# Reading a greasy, charged helical groove: a nanobody against a DUF721 protein

Some protein surfaces ask a binder to do two jobs at once. Here, aromatic and aliphatic side chains want to be covered by something greasy, while acidic and basic groups close by want partners of opposite charge or good hydrogen bonds. A loop that serves one need can easily spoil the other.

The target is a DUF721 domain-containing protein from Thermotogota, and the binder is a nanobody, whose three CDR loops do the touching. The structures and outcomes described here are all calculated; no experiment stands behind them, and whether any design really binds is unknown.

Target sequence: MKELREILDELARRNKLFLQIKSRMVLREWERIVGEHVARHTTPFINGNTLVITCDDPIWLMEISFFKDEIKRKFNDLAGIEIVKKVVLKRR

Starting nanobody: EVQLVESGGGLVQAGESLRLSCAASGSTSSIYKMGWYRQPPGKQREGVAAIRVSGRTEYAESVKGRFAISKANAKNTVYLQMNSLRPEDTAVYYCKVRTLYNDYWGQGTQVTVSS

Predicted structure:
Amino acid sequence: MKELREILDELARRNKLFLQIKSRMVLREWERIVGEHVARHTTPFINGNTLVITCDDPIWLMEISFFKDEIKRKFNDLAGIEIVKKVVLKRR
Amino acid sequence: EVQLVESGGGLVQAGESLRLSCAASGSTSSIYKMGWYRQPPGKQREGVAAIRVSGRTEYAESVKGRFAISKANAKNTVYLQMNSLRPEDTAVYYCKVRTLYNDYWGQGTQVTVSS
């Protein structure tokens, strides 16, 4: 039983690393995920299962909030697996 | 891909009103701005009015107070109410839709305002 727990812990760590690597690969395609206009005003990063989008334009910040689900779907489609479960917007 | 269907153009006399409509269909979930441009005879295409996903509106100075843009609730349809029309409003009116990824144009509808 100790052996099973250790196996499950190792699988969880490998999964975390895999998701981190995959997330960085997908973020290289940020303009494809959100389009040129949004990409110009934003900087994304992944924190766990959260895609954090920082935005320097208050108009775009308000308007991006209408597309959180679309952005999440596009990210996960490009990843081929569900990485992002939540999208958070921050002003910069 | 987005398809646009425009309607409501025609011939009217100065001082009258027209209402243009533009219905968007297809991949509409990423639309952030819908609006109207016009091309007067022999002139460049110019912006008239736009409405953003947030509900914020924009108008060309020449149409403020006379034209009103609105959108249908839960529909991807935009309307342009054109009141107190003048001969200088004569143009081909184009619906334009901006998505996160691409811009789409309608085929245009003629509005002619006679004196």

Numbering runs sequentially along each chain, so it differs from standard antibody schemes. The target site is mostly helical, with W60, F66 and F67 as its aromatic core, E63 and E70 as its acids, and H37 and the I33–G35 stretch at one side. In the starting model, binder Y32 (CDR1) packs on W60 and F67, V53 (CDR2) on E63, F66 and F67, and L100 (CDR3) on F67. R52 (CDR2) forms a salt bridge with E63. Each variant below is compared with the reference, the best design so far.

## Y101N

Can a small polar side chain stand in for the tyrosine near the tip of CDR3? Y101N is predicted to be harmful, and the reference stays. Y101 hydrogen-bonds to the backbone of target I33 and packs on V34 and G35. With N101 the model no longer settles on a dependable pose. Asparagine is polar but has no aromatic ring, so lost packing is a likely reason.

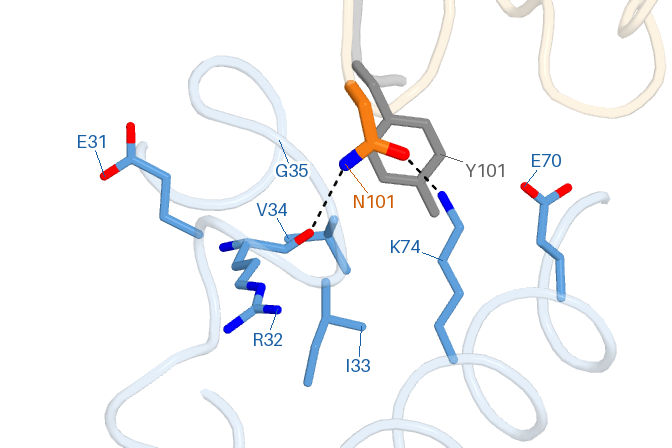
Y101N, with the old side chain in gray, the new one in orange and target residues, including I33, V34 and G35, in blue. Each close-up shows one of several predicted models, with close polar atoms joined by dashes; the description keeps to bonds found in a majority of the models.

## T57L

What happens when T57, in CDR2, becomes a greasy leucine? Computed binding goes up, and T57L becomes the new reference. Neither T57 nor L57 has a steady contact with the target, so the contacts don't explain the gain.

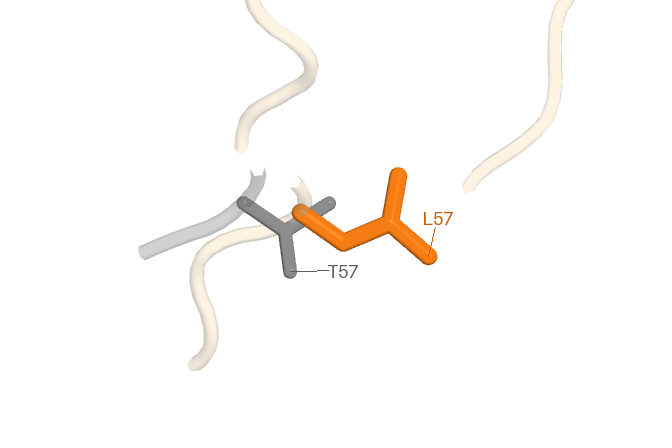
T57L, with no target residue close enough to be drawn.

## Y32F + V53I + T99D

Do three modest replacements, one per CDR, work together? Y32F drops a hydroxyl, V53I adds a carbon, and T99D brings a negative charge to CDR3. The modelled interface deteriorates badly, and the reference stays. Y32 and V53 cover W60, E63, F66 and F67, while T99 touches nothing steadily. The variant has no trustworthy pose, so its contacts can't show which replacement is at fault.

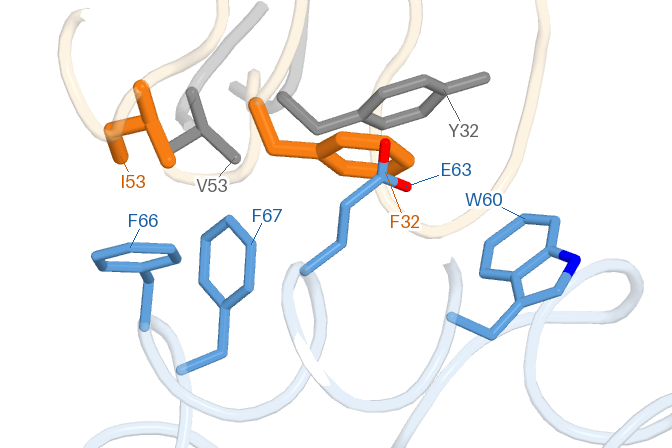
Y32F and V53I beside target residues W60, E63, F66 and F67.

## Y32K + S54K + L100Q

Could more polar loops suit the charged side of this site? Here Y32K and S54K add two positive charges, and L100Q makes CDR3 more polar. The combination is predicted to be strongly harmful and is dropped. In the reference, Y32 and L100 both pack on W60 and F67, and S54 (CDR2) hydrogen-bonds to E63. No reliable pose replaces them. Putting polar groups against two aromatic residues is a plausible cause, though the three changes can't be separated.

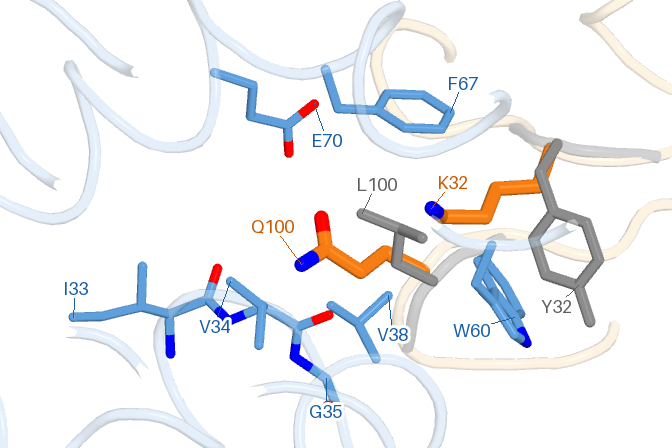
Y32K and L100Q laid onto the earlier design's pose, near target residues W60, F67, V34 and E70.

## S30Y + I31V + S54Y

Would tyrosines reach further than serines? S30Y and S54Y add large aromatic rings, and I31V trims CDR1 slightly. Computed binding goes down sharply, so the reference is unchanged. S30 and I31 sit only loosely against F67, with S30 also near E70, whereas S54 holds a hydrogen bond to E63. The variant's placement is uncertain. The added bulk may not fit, but the model doesn't single out one position.

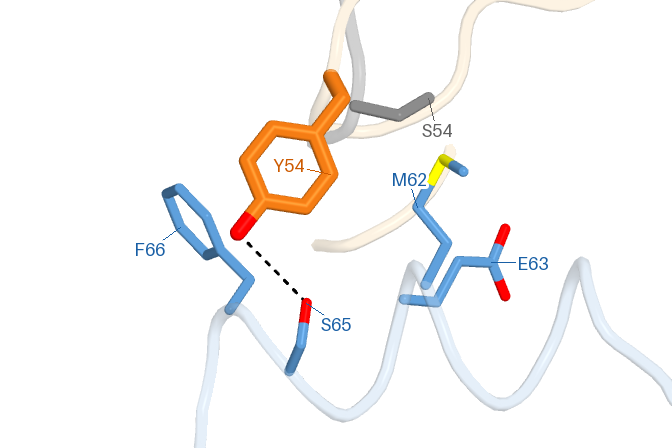
S54Y beside target residues M62, E63, S65 and F66.

## S29G + S54P + L100I

Can the loops give up two serines and reshape one leucine? S29G and S54P remove hydroxyls, while L100I keeps the size but moves the branch. The modelled interface deteriorates severely, and the reference stays. S29 (CDR1) hydrogen-bonds to E70, S54 to E63, and L100 packs on W60 and F67. None of this is recovered with confidence. Neither glycine nor proline has a side chain that can hydrogen-bond, which may contribute.

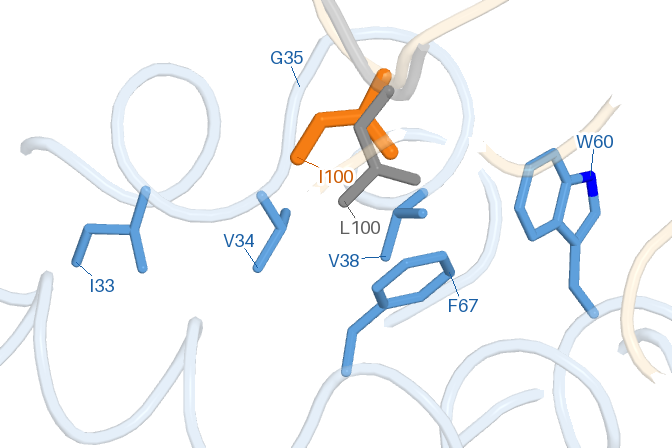
L100I laid onto the earlier design's pose, near target residues V34, V38, W60 and F67.

## Y32F + V53I + R98Q

What if Y32F and V53I return, this time with R98Q, which removes a positive charge from CDR3? The trio is predicted to be helpful and becomes the reference. F32 keeps W60 and F67 and adds packing on H37; I53 keeps E63, F66 and F67; S54 now also packs on E63. R98 was only loosely near H37, and Q98 makes no steady contact. The extra greasy contact is a reasonable explanation, with credit shared. The result also shows that Y32F and V53I are not harmful in every combination.

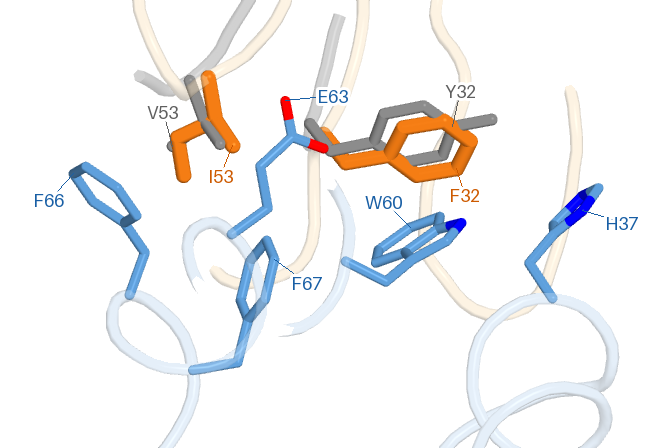
Y32F and V53I beside target residues H37, W60, E63, F66 and F67.

## S54L + L100M + Y101I

Is a greasier set of side chains better still? S54L and Y101I swap polar groups for aliphatic ones, and L100M exchanges one greasy chain for a more flexible one. Computed binding falls steeply, and the reference holds. S54 bonds to E63 and packs on it and M62; Y101 bonds to the I33 backbone and packs on I33, V34, G35 and K74. The variant lacks a credible pose. Leucine and isoleucine can't make those side-chain hydrogen bonds, a likely part of the problem.

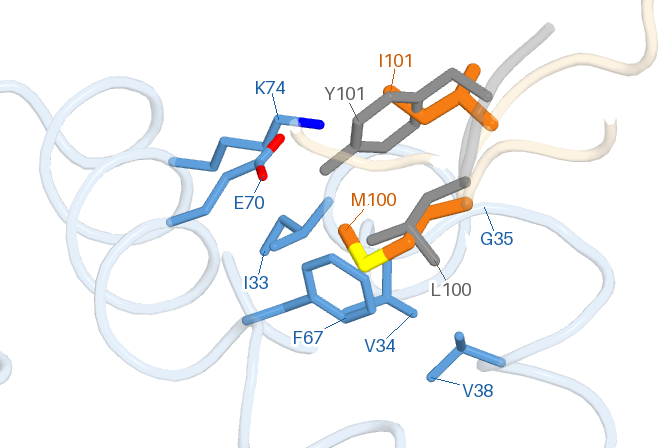
L100M and Y101I beside target residues I33, V34, F67, E70 and K74.

## I31V + I53V + T99D

Can two isoleucines shrink to valine while T99D adds its negative charge? This variant is predicted to be helpful and is carried forward. V53 keeps the packing on E63, F66 and F67, V31 stays at the edge of F67, and D99 has no steady contact. Elsewhere, S30 gains a hydrogen bond to E70, which may help. T99D is evidently tolerated in this setting, but its own share of the gain is unknown.

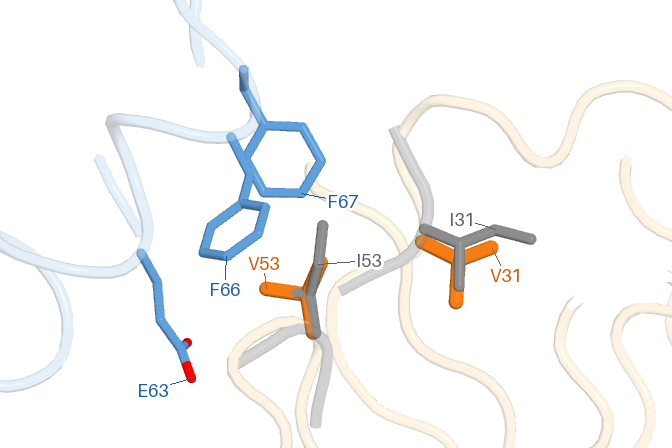
I53V and I31V beside target residues E63, F66 and F67.

## S29T + S54G + Q98L

Do small changes at the rim matter? S29T adds a methyl group, S54G removes a side chain, and Q98L turns a polar residue greasy. The modelled interface deteriorates markedly, and the reference stays. This time the pose can be read: T29 loses the hydrogen bond to E70, G54 loses both its bond to and packing on E63, and L100 no longer packs on W60. Glycine has no side chain to offer E63, which probably accounts for part of the loss.

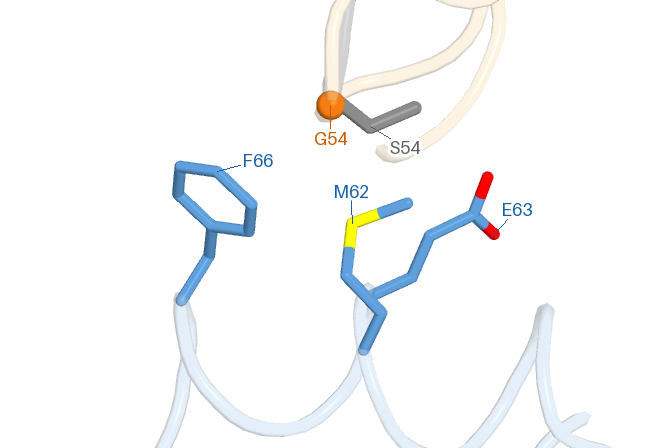
S54G beside target residues M62, E63 and F66.

## R56T + L100G + Y101M

How much side chain do these loops need? R56T shortens a CDR2 residue near I59, L100G strips away the leucine, and Y101M replaces an aromatic ring with a flexible chain. Computed binding drops heavily, and the variant is set aside. L100's packing on W60 and F67 and Y101's bond to the I33 backbone have no confident replacement. Glycine can't cover an aromatic surface, so L100G is a natural suspect, though not an isolated one.

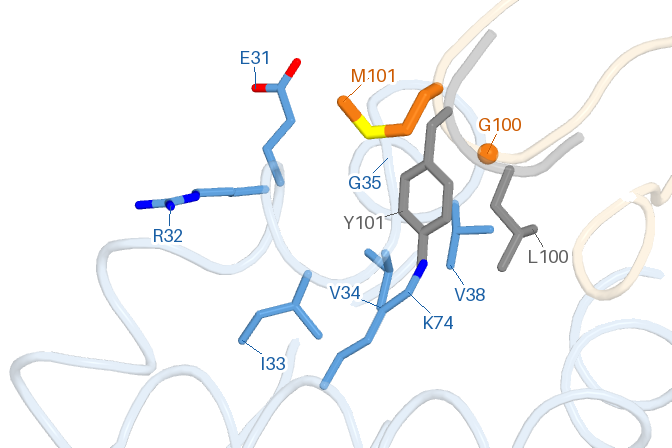
L100G and Y101M beside target residues I33, V34, G35, V38 and K74.

## D99Q

Does the charge at D99 matter, given that it touches nothing steadily? D99Q, tested alone, is predicted to be strongly harmful, and the reference keeps D99. Q99 has no steady contact either, yet the neighbours change: L100 gains V34 but loses W60, Y101 gains a hydrogen bond to E70, and S29 and S30 lose theirs to E70. The effect appears indirect; the contacts don't show how losing the charge causes it.

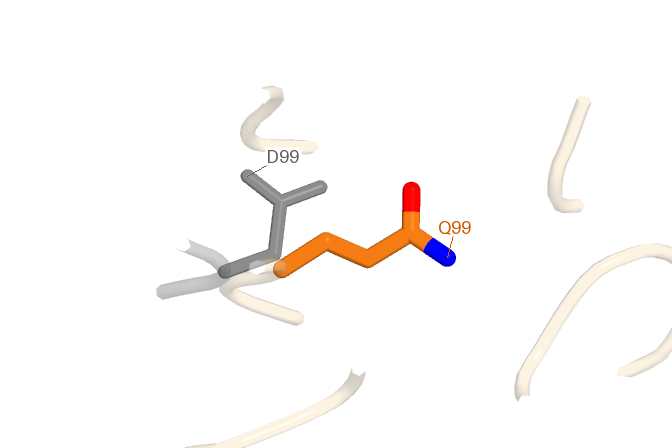
D99Q, with no target residue close enough to be drawn.

## F32H + S54Y + L100W

Can other ring-bearing side chains serve this aromatic site? F32H brings a more polar ring, while S54Y and L100W bring larger ones. The modelled interface deteriorates greatly, leaving the reference in place. F32 packs on H37, W60 and F67, L100 on W60 and F67, and S54 bonds to E63. The new arrangement can't be placed with confidence. Excess bulk is a possible cause, but the trio doesn't isolate it.

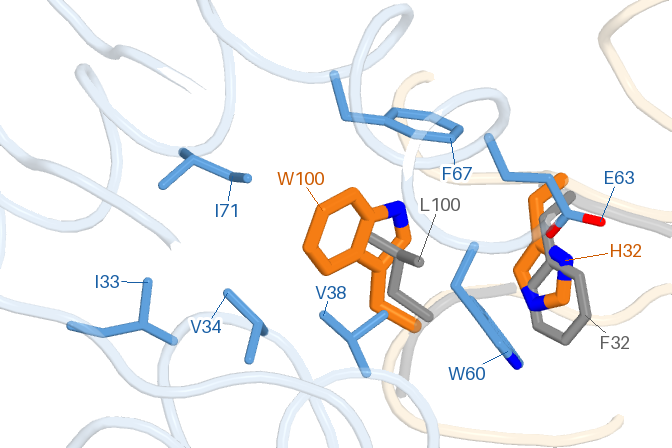
L100W and F32H beside target residues V34, V38, W60, E63 and F67.

## L100W

What does tryptophan do at position 100 on its own? L100W is predicted to be very harmful, and leucine stays. W100 still packs on F67 and picks up V34 and V38, but it loses W60, and S30 loses its hydrogen bond to E70. More contact partners don't make up for this. The larger side chain probably settles differently from leucine, at the expense of its neighbours.

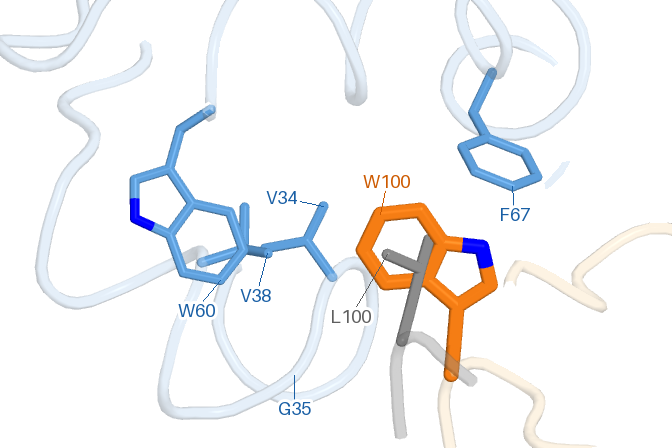
L100W beside target residues V34, G35, V38, W60 and F67.

## S29R + S30N + V53I

Can CDR1 do more with the acid at E70? S29R adds a positive charge, S30N a larger polar group, and V53I restores isoleucine in CDR2. Computed binding goes up, and this variant becomes the reference. R29 trades a hydrogen bond for a salt bridge with E70, despite the like charge of R73 nearby. N30 keeps its bond to E70 and packs on it, I53 keeps its three partners, and R52 adds packing on I59. Opposite charges at E70 plausibly help, but the three replacements share the credit.

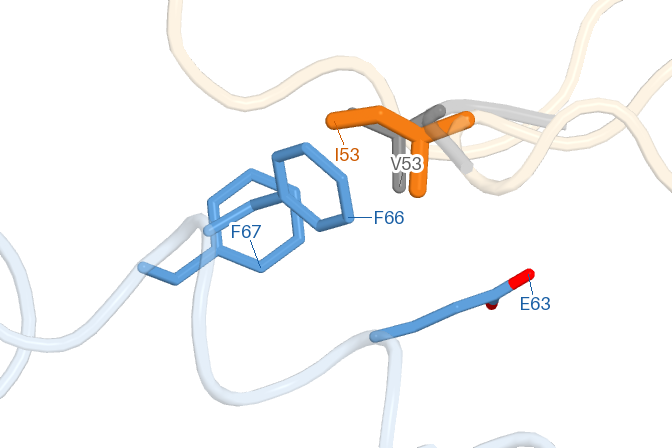
V53I beside target residues E63, F66 and F67.

## V31W

Would a large aromatic residue make more of V31's loose position near F67? V31W is predicted to be harmful, and the reference retains valine. W31 gets no firmer hold on F67. D103 gains a hydrogen bond to H37, but N30 loses its bond to E70, R52 its packing on I59, and L100 its packing on W60. The added bulk seems to disturb neighbours without earning a contact of its own.

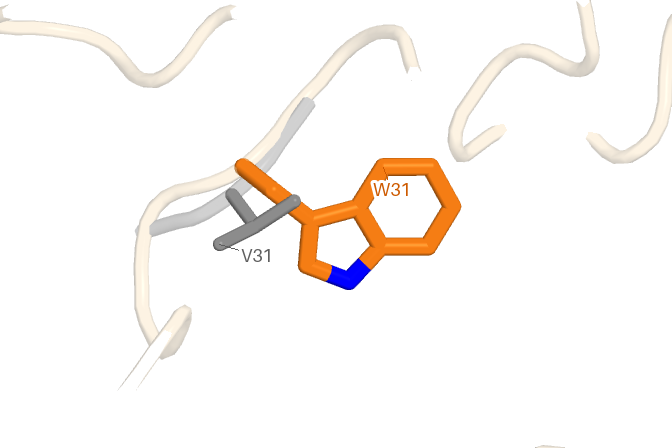
V31W, with no target residue close enough to be drawn.

## The best design

The best design is therefore the variant with S29R, S30N and V53I, built on the earlier gains. Relative to the start it carries S29R, S30N, I31V, Y32F, V53I, T57L, R98Q and T99D, and its computed improvement is large.

Final nanobody: EVQLVESGGGLVQAGESLRLSCAASGSTRNVFKMGWYRQPPGKQREGVAAIRISGRLEYAESVKGRFAISKANAKNTVYLQMNSLRPEDTAVYYCKVQDLYNDYWGQGTQVTVSS

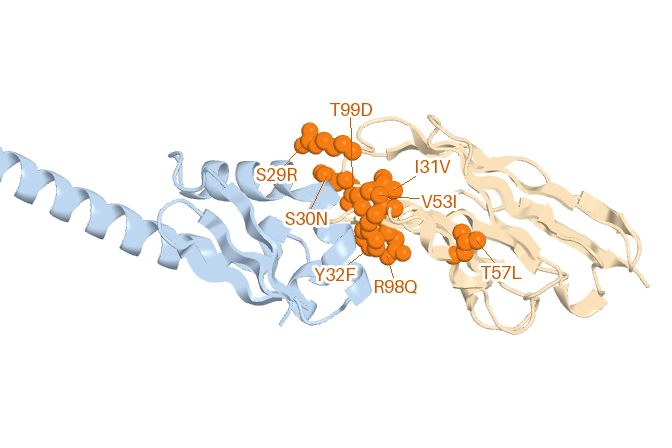
The whole final complex, with the target in pale blue, the binder in pale orange and the side chains that differ from the start as orange spheres.

## What this target wants from a binder

The predictions favor a greasy centre framed by polar and charged contacts. At the centre, position 32 suits phenylalanine, which covers H37, W60 and F67; lysine and histidine appear only in failed combinations. Position 53 accepts valine or isoleucine against F66 and F67. Position 100 favors leucine: tryptophan fails even alone, and glutamine, isoleucine, methionine and glycine all fail in company.

Around that centre, the acids want partners. R52, never varied, pairs with E63, and S54 bonds to it too; every replacement tried at 54 sits in a failed combination, so serine is the safer choice. Arginine at 29 and asparagine at 30 suit E70, though they arrived together. Y101 combines a ring with a hydrogen bond to the I33 backbone, and asparagine alone is a poor substitute.

Two cautions remain. Bulk at position 31 is best avoided, since tryptophan there disrupts its neighbours. And positions without steady contacts still count: leucine at 57 helps, and aspartate at 99 outperforms glutamine in the one direct comparison, for reasons the contacts leave open.